# Side-chain changes in a minibinder against a bacterial zinc-finger domain protein

The target is a bacterial transcription factor zinc-finger domain-containing protein.

Target sequence: MMVWKKVEAGTLPTEAPVKLWAGNGRGEPCTACEQPILKSQAEYEPQYDGRAPIRLHVGCHGLWEAERRRRGYLPDD

Starting binder sequence: MIKLKITEAGVDLTVTIEVDPETGYVRVLIEGPEKLSALSLRRVMIRIIRIARAKGLKFNFSEEELKALLNQ

The predicted pose of the binder on its target:
Amino acid sequence: MMVWKKVEAGTLPTEAPVKLWAGNGRGEPCTACEQPILKSQAEYEPQYDGRAPIRLHVGCHGLWEAERRRRGYLPDD
Amino acid sequence: MIKLKITEAGVDLTVTIEVDPETGYVRVLIEGPEKLSALSLRRVMIRIIRIARAKGLKFNFSEEELKALLNQ
Repeated sequence: MMVWKKVEAGTLPTEAPVKLWAGNGRGEPCTACEQPILKSQAEYEPQYDGRAPIRLHVGCHGLWEAERRRRGYLPDD
Repeated sequence: MIKLKITEAGVDLTVTIEVDPETGYVRVLIEGPEKLSALSLRRVMIRIIRIARAKGLKFNFSEEELKALLNQ
């Protein structure tokens, strides 16, 4: 499933996370692509107040950030 | 556990580098990332990985995976 569809559906948030965890995958599904994030892979875990954390592959995190930027939710660099 | 204060692009961050007891690999917490651009966040992540490596900490989270992110 495409990242932009999940952002539109609200499955992936548009707001900036309050904290970001990064580490190795634990076999849990990526919120974007729904495939497991393997223990040999990196996992990003954007954290929000009052919301369950999401889990993303490195590549999926990049697509999510690109979509957020396209929609104007990231500061310009 | 290593706790750092890092300034990037004029933004002050608190970074915690720890070993995940279930995997034995590094786990990183960044507090304050909401003020960073994606590019600045990538720079911070690269810096953190290099600090962890210099301390002899183990991880499967490679610079190669970060390079894939930076090429988007």

All structures and binding outcomes here are computed predictions, not measurements.

## p.Leu39Arg

Binder Leu39, in helix 1, rests against target Asp77. The predicted outcome of p.Leu39Arg is no real change in binding, so the starting design remains the incumbent, the best so far and the parent of the next variant. Arginine adds a salt bridge and a backbone hydrogen bond to Asp77, but the cost of desolvating the charges may cancel the benefit.

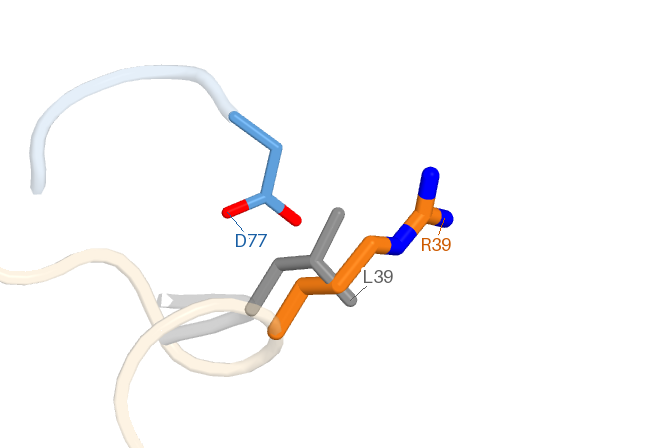
The p.Leu39Arg change beside target Asp77, with the old side chain gray, the new one orange and the target blue. The close-ups each come from a single predicted structure, whose polar contacts are dashed; a bond that most other predictions lack is treated as absent in the text.

## p.Leu69Tyr

In helix 2, binder Leu69 touches target Tyr44 and Val58. If p.Leu69Tyr is applied, binding is expected to go down. Tyrosine keeps Val58 but exchanges Tyr44 for target Gly59, suggesting that its rigid ring is awkward to accommodate.

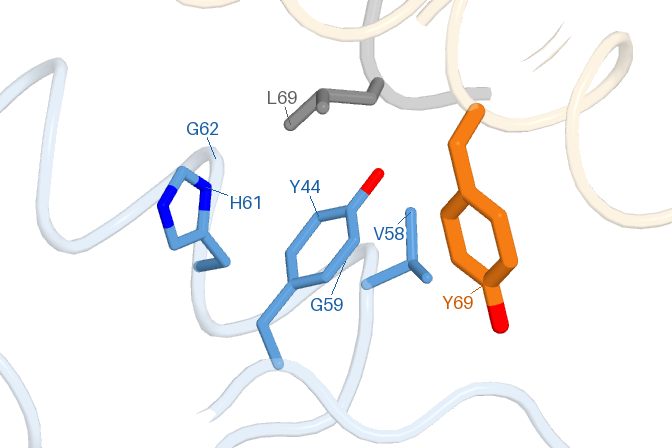
The p.Leu69Tyr change near target Tyr44, Val58 and Gly59.

## p.Ile30Val

Binder Ile30, in strand 3, meets target Leu20 through both packing and a backbone hydrogen bond. As a result of p.Ile30Val, predicted affinity decreases. The hydrogen bond survives, but the packing disappears and neighboring contacts rearrange. Valine, a carbon smaller, probably fills the space less well.

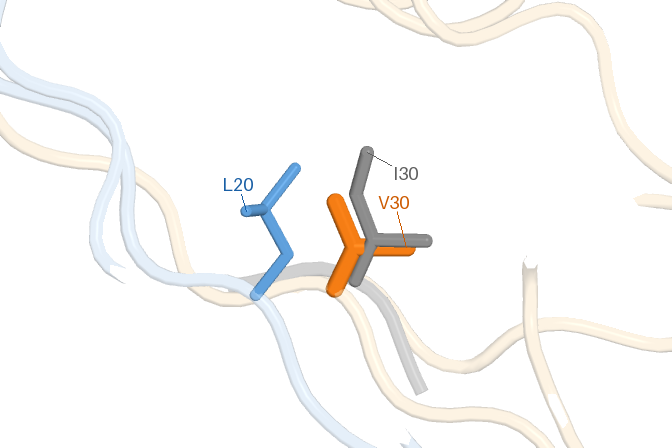
The p.Ile30Val change beside target Leu20.

## p.Val28Arg

The backbone of binder Val28, in strand 3, hydrogen-bonds to that of target Ala22. If p.Val28Arg is made, the design is predicted to bind far worse. No reliable bound arrangement emerges, so contacts cannot explain the loss. A long, charged side chain may disrupt the pairing of the strands.

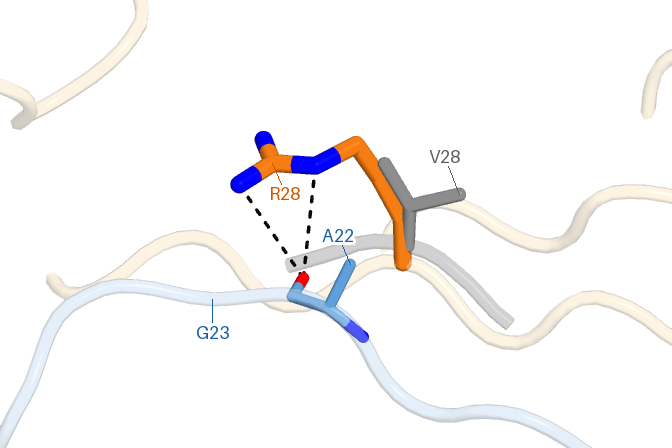
The p.Val28Arg change near target Ala22 and Gly23.

## p.Leu69Ser

Serine replaces binder Leu69, the helix 2 neighbor of target Tyr44 and Val58. The polar substitution p.Leu69Ser leaves modelled binding about as it is. Serine only grazes target Val58 and Gly59, while binder Leu41 and Arg42 take up Tyr44 and Val58, respectively. Such compensation may explain why this position tolerates shrinking better than enlargement.

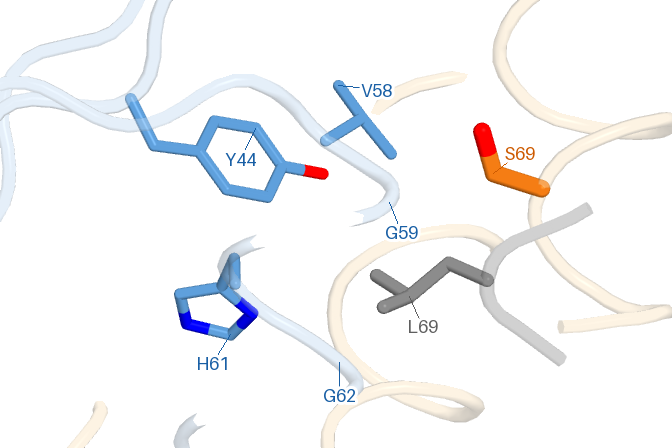
The p.Leu69Ser change near target Tyr44, Val58 and Gly59.

## p.Ala52Val

Binder Ala52, in helix 1, has no persistent contact with the target. The p.Ala52Val change boosts predicted affinity, and this variant becomes the incumbent. Valine also stays off the interface. Elsewhere, binder Val28 settles against target Ala22 and binder Leu36 engages target Pro17 and Val18, while binder Pro33 and Ser37 lose contacts. The effect appears indirect, perhaps arising from altered packing within the binder.

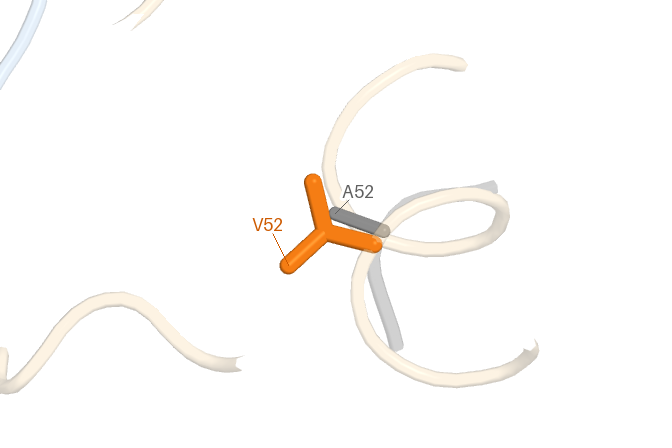
The p.Ala52Val change, with no target residue close enough to show.

## p.Phe61Trp

In the incumbent, binder loop residue Phe61 lies against target Gly23, Asn24, Gln41 and Ala42. The computed outcome of p.Phe61Trp is essentially unchanged binding, and phenylalanine stays. Tryptophan keeps these partners and adds a hydrogen bond to the Gly23 backbone. Either aromatic ring seems sufficient to cover the patch.

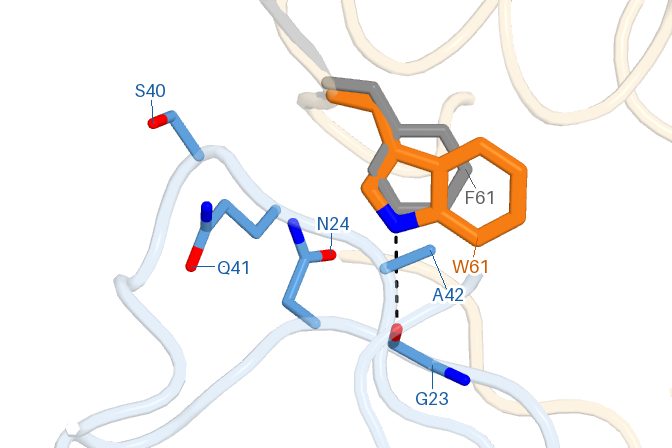
The p.Phe61Trp change among target Gly23, Asn24, Gln41 and Ala42.

## p.Leu29Tyr

Binder Leu29, in strand 3, sits against target Lys19 and Trp21. With p.Leu29Tyr applied, predicted binding goes down. Tyrosine retains both partners and hydrogen-bonds to Lys19, so the contacts do not account for the loss.

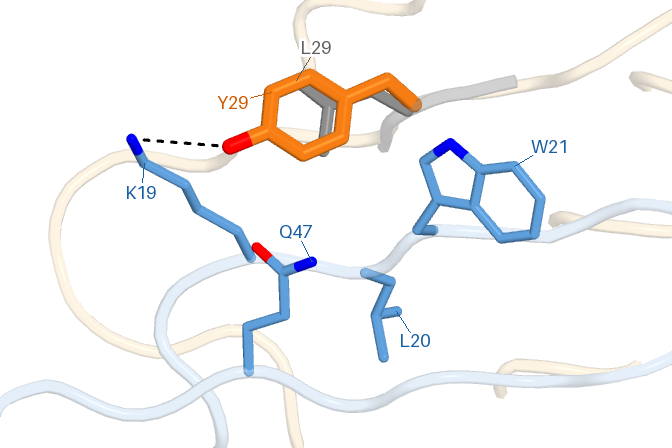
The p.Leu29Tyr change near target Lys19 and Trp21.

## p.Met45Ile

From helix 1, binder Met45 reaches target Ala22 and Tyr44. As a result of p.Met45Ile, computed affinity decreases. Isoleucine touches only Tyr44, and binder Leu36 loses its hold on target Pro17, Val18 and Lys19. The branched side chain probably lacks methionine's reach.

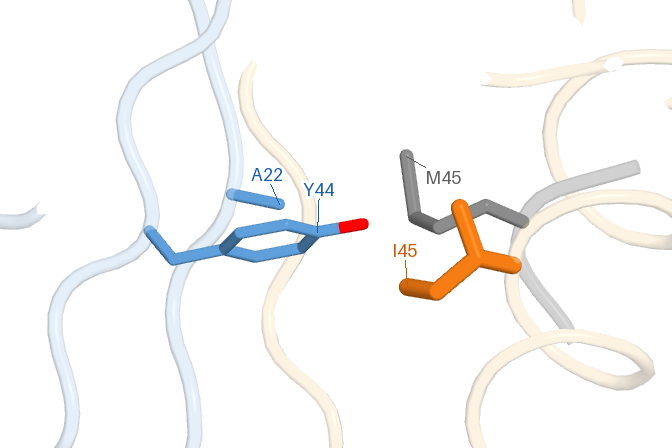
The p.Met45Ile change near target Ala22 and Tyr44.

## p.Leu36Met

Binder loop residue Leu36 nestles against target Val18, Lys19 and Leu20, with a backbone hydrogen bond to target Pro17. If p.Leu36Met is made, the design is expected to bind worse. Methionine leaves this site and merely brushes target Leu74 and Pro75. Leucine's compact shape may anchor the loop better.

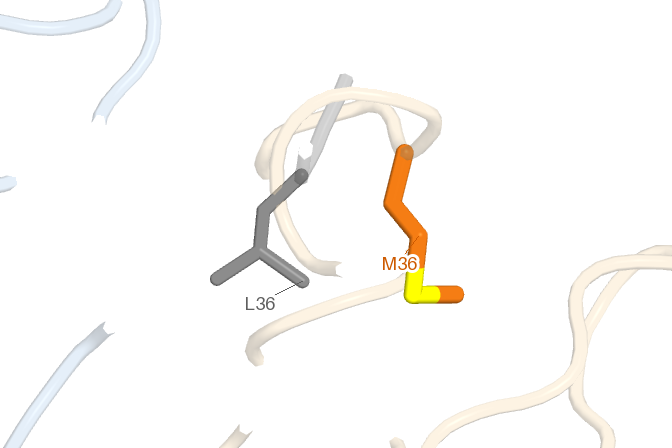
The p.Leu36Met change, with the old binder superimposed on the new pose and no target residue near enough to draw.

## p.Ile30Trp

Tryptophan replaces binder Ile30, the strand 3 partner of target Leu20. The aromatic substitution p.Ile30Trp greatly weakens predicted binding. The ring keeps Leu20 and reaches target Ala22 and Tyr44, but binder Val28 and Met45 lose their packing against Ala22. Tryptophan seems to crowd out its neighbors; together with the valine result, this suggests a narrow size preference.

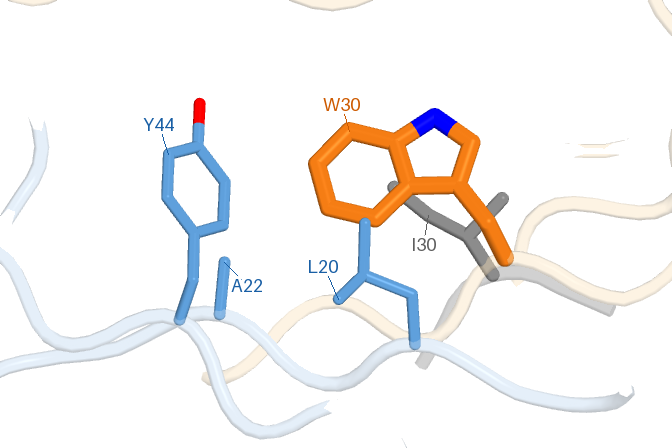
The p.Ile30Trp change among target Leu20, Ala22 and Tyr44.

## p.Arg27Ile

Binder Arg27, in strand 3, lies on target Trp21 and forms a salt bridge with target Glu45, close to the like charge of target Arg26. The p.Arg27Ile change severely compromises modelled affinity. Isoleucine keeps Trp21 but cannot pair with Glu45, and a bridge from binder Asp20 to target Arg26 also vanishes. These charge pairs likely outweigh any repulsion between the arginines.

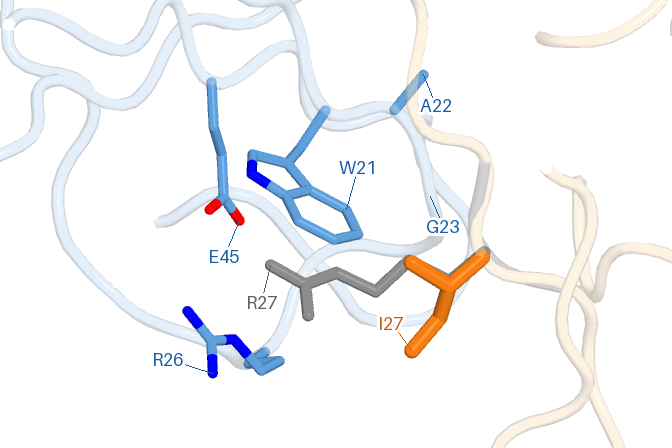
The p.Arg27Ile change near target Trp21, Arg26 and Glu45.

## p.Met45Leu

Binder Met45 spans target Ala22 and Tyr44 from helix 1. The predicted outcome of p.Met45Leu is a loss of binding. Like isoleucine, leucine retains only Tyr44, and here the bridge from binder Arg27 to target Glu45 also breaks. Both replacements point to a preference for a long, unbranched chain.

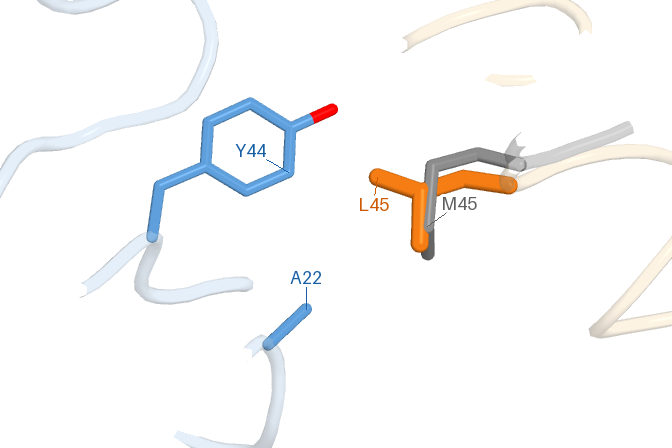
The p.Met45Leu change near target Ala22 and Tyr44.

## p.Leu36Tyr

Binder Leu36 holds its loop against the target stretch from Pro17 to Leu20. If p.Leu36Tyr is applied, binding is predicted to fall. Tyrosine touches target Val18 and Leu20 but gives up Lys19 and the backbone hydrogen bond to Pro17. Methionine also loses that bond, suggesting that leucine's shape helps position the backbone.

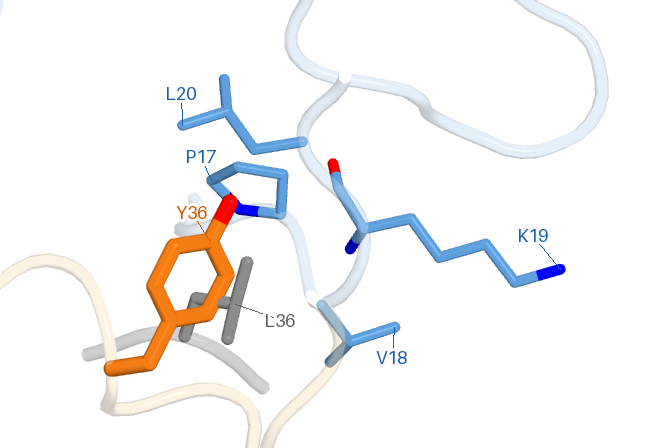
The p.Leu36Tyr change beside target Pro17, Val18, Lys19 and Leu20.

## p.Phe61Thr

The ring of binder loop residue Phe61 covers target Gly23, Asn24, Gln41 and Ala42. As a result of p.Phe61Thr, predicted affinity drops sharply. Threonine keeps only Ala22, and the binder shifts on the target. Since tryptophan is tolerated, a broad aromatic face probably helps fix the orientation.

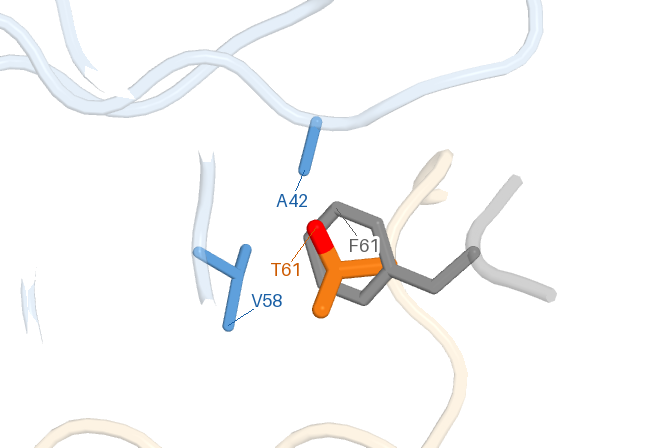
The p.Phe61Thr change near target Ala42 and Val58, with the old binder superimposed on the new pose.

## p.Leu70Arg

Binder Leu70, in helix 2, makes no lasting target contact. If p.Leu70Arg is made, the design is predicted to bind better, and this variant, still carrying Val52, becomes the incumbent. Arginine has no stable target partner either. Binder Pro33 takes over target Val18 and Lys19 from binder Leu36, and binder Ala38 gains a backbone hydrogen bond to target Glu65. The gain is presumably indirect, and the contacts leave its cause unclear.

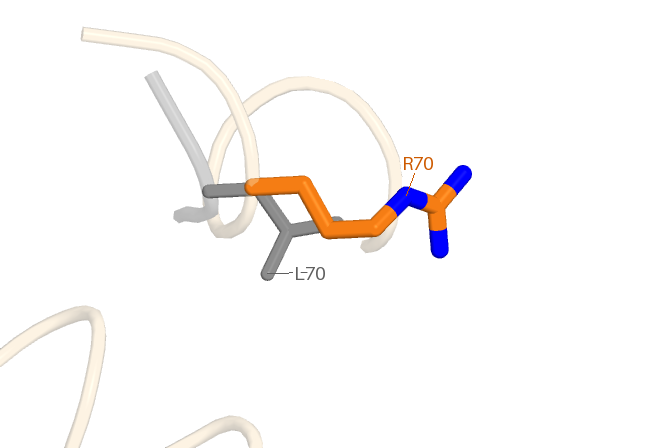
The p.Leu70Arg change, with no target residue close enough to show.

## p.Asn71Ser

Binder Asn71, in the terminal loop, does not consistently touch the target. The polar substitution p.Asn71Ser leaves computed binding much as it is, and the incumbent stands. Serine likewise finds no regular partner, which probably explains the indifference.

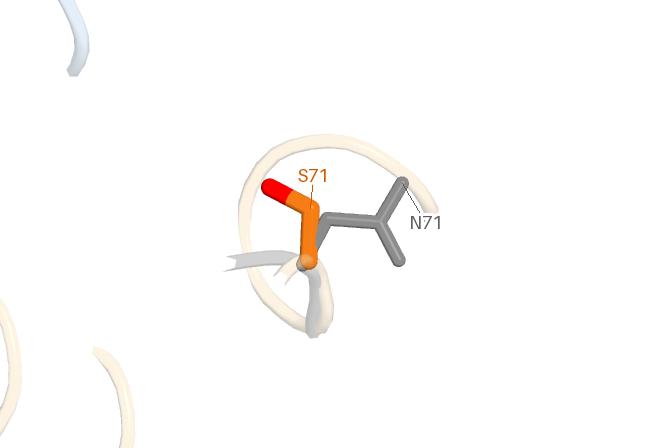
The p.Asn71Ser change, with no target residue near enough to draw.

## p.Glu65Asp

The binder's own Glu65, in helix 2, touches target Gln41 and Ala42 and hydrogen-bonds to the Ala42 backbone. The p.Glu65Asp change severely compromises predicted affinity. Aspartate preserves those interactions, but the contacts recently gained by binder Pro33 and Ala38 disappear. Holding the same partners with a shorter side chain may pull the rest of the interface out of alignment.

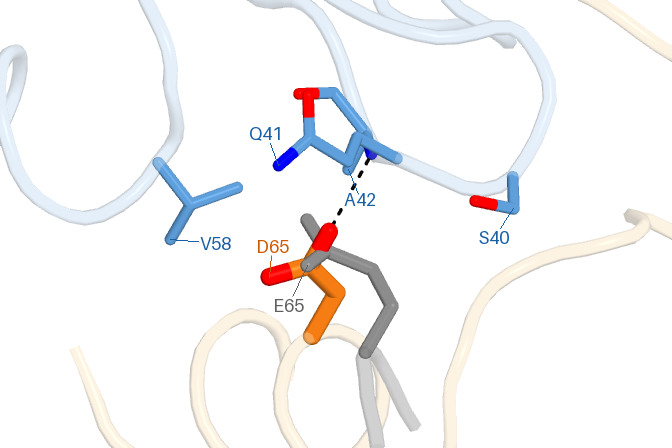
The p.Glu65Asp change near target Ser40, Gln41 and Ala42.

## The design with p.Ala52Val and p.Leu70Arg

The best design overall carries p.Ala52Val and p.Leu70Arg and is predicted to bind better than the start, with a confidently modelled interface.

Final binder sequence: MIKLKITEAGVDLTVTIEVDPETGYVRVLIEGPEKLSALSLRRVMIRIIRIVRAKGLKFNFSEEELKALRNQ

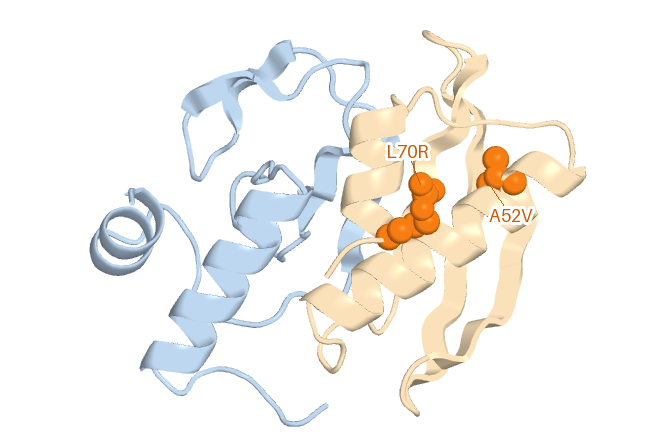
The final complex, with the target pale blue, the binder pale orange and the p.Ala52Val and p.Leu70Arg side chains as orange spheres.

## What this target wants from a binder

The predictions favor a binder whose strand 3 and following loop pair, backbone to backbone, with target Val18, Leu20 and Ala22. Along that strand they prefer arginine at 27, opposite target Glu45, and closely fitted aliphatic side chains: valine at 28, leucine at 29 and isoleucine at 30. Around it they favor binder Leu36 in the loop, a long methionine at 45, an aromatic ring at 61 and the full reach of glutamate at 65. Binder Val52 and Arg70 appear to help from outside the interface.

The predictions disfavor arginine at binder position 28, aromatic bulk at 29, 30, 36 or 69, and shorter side chains at 27, 30, 45, 61 or 65. An added hydrogen bond or salt bridge does not by itself improve predicted binding, so each change is best judged by what happens across the whole interface.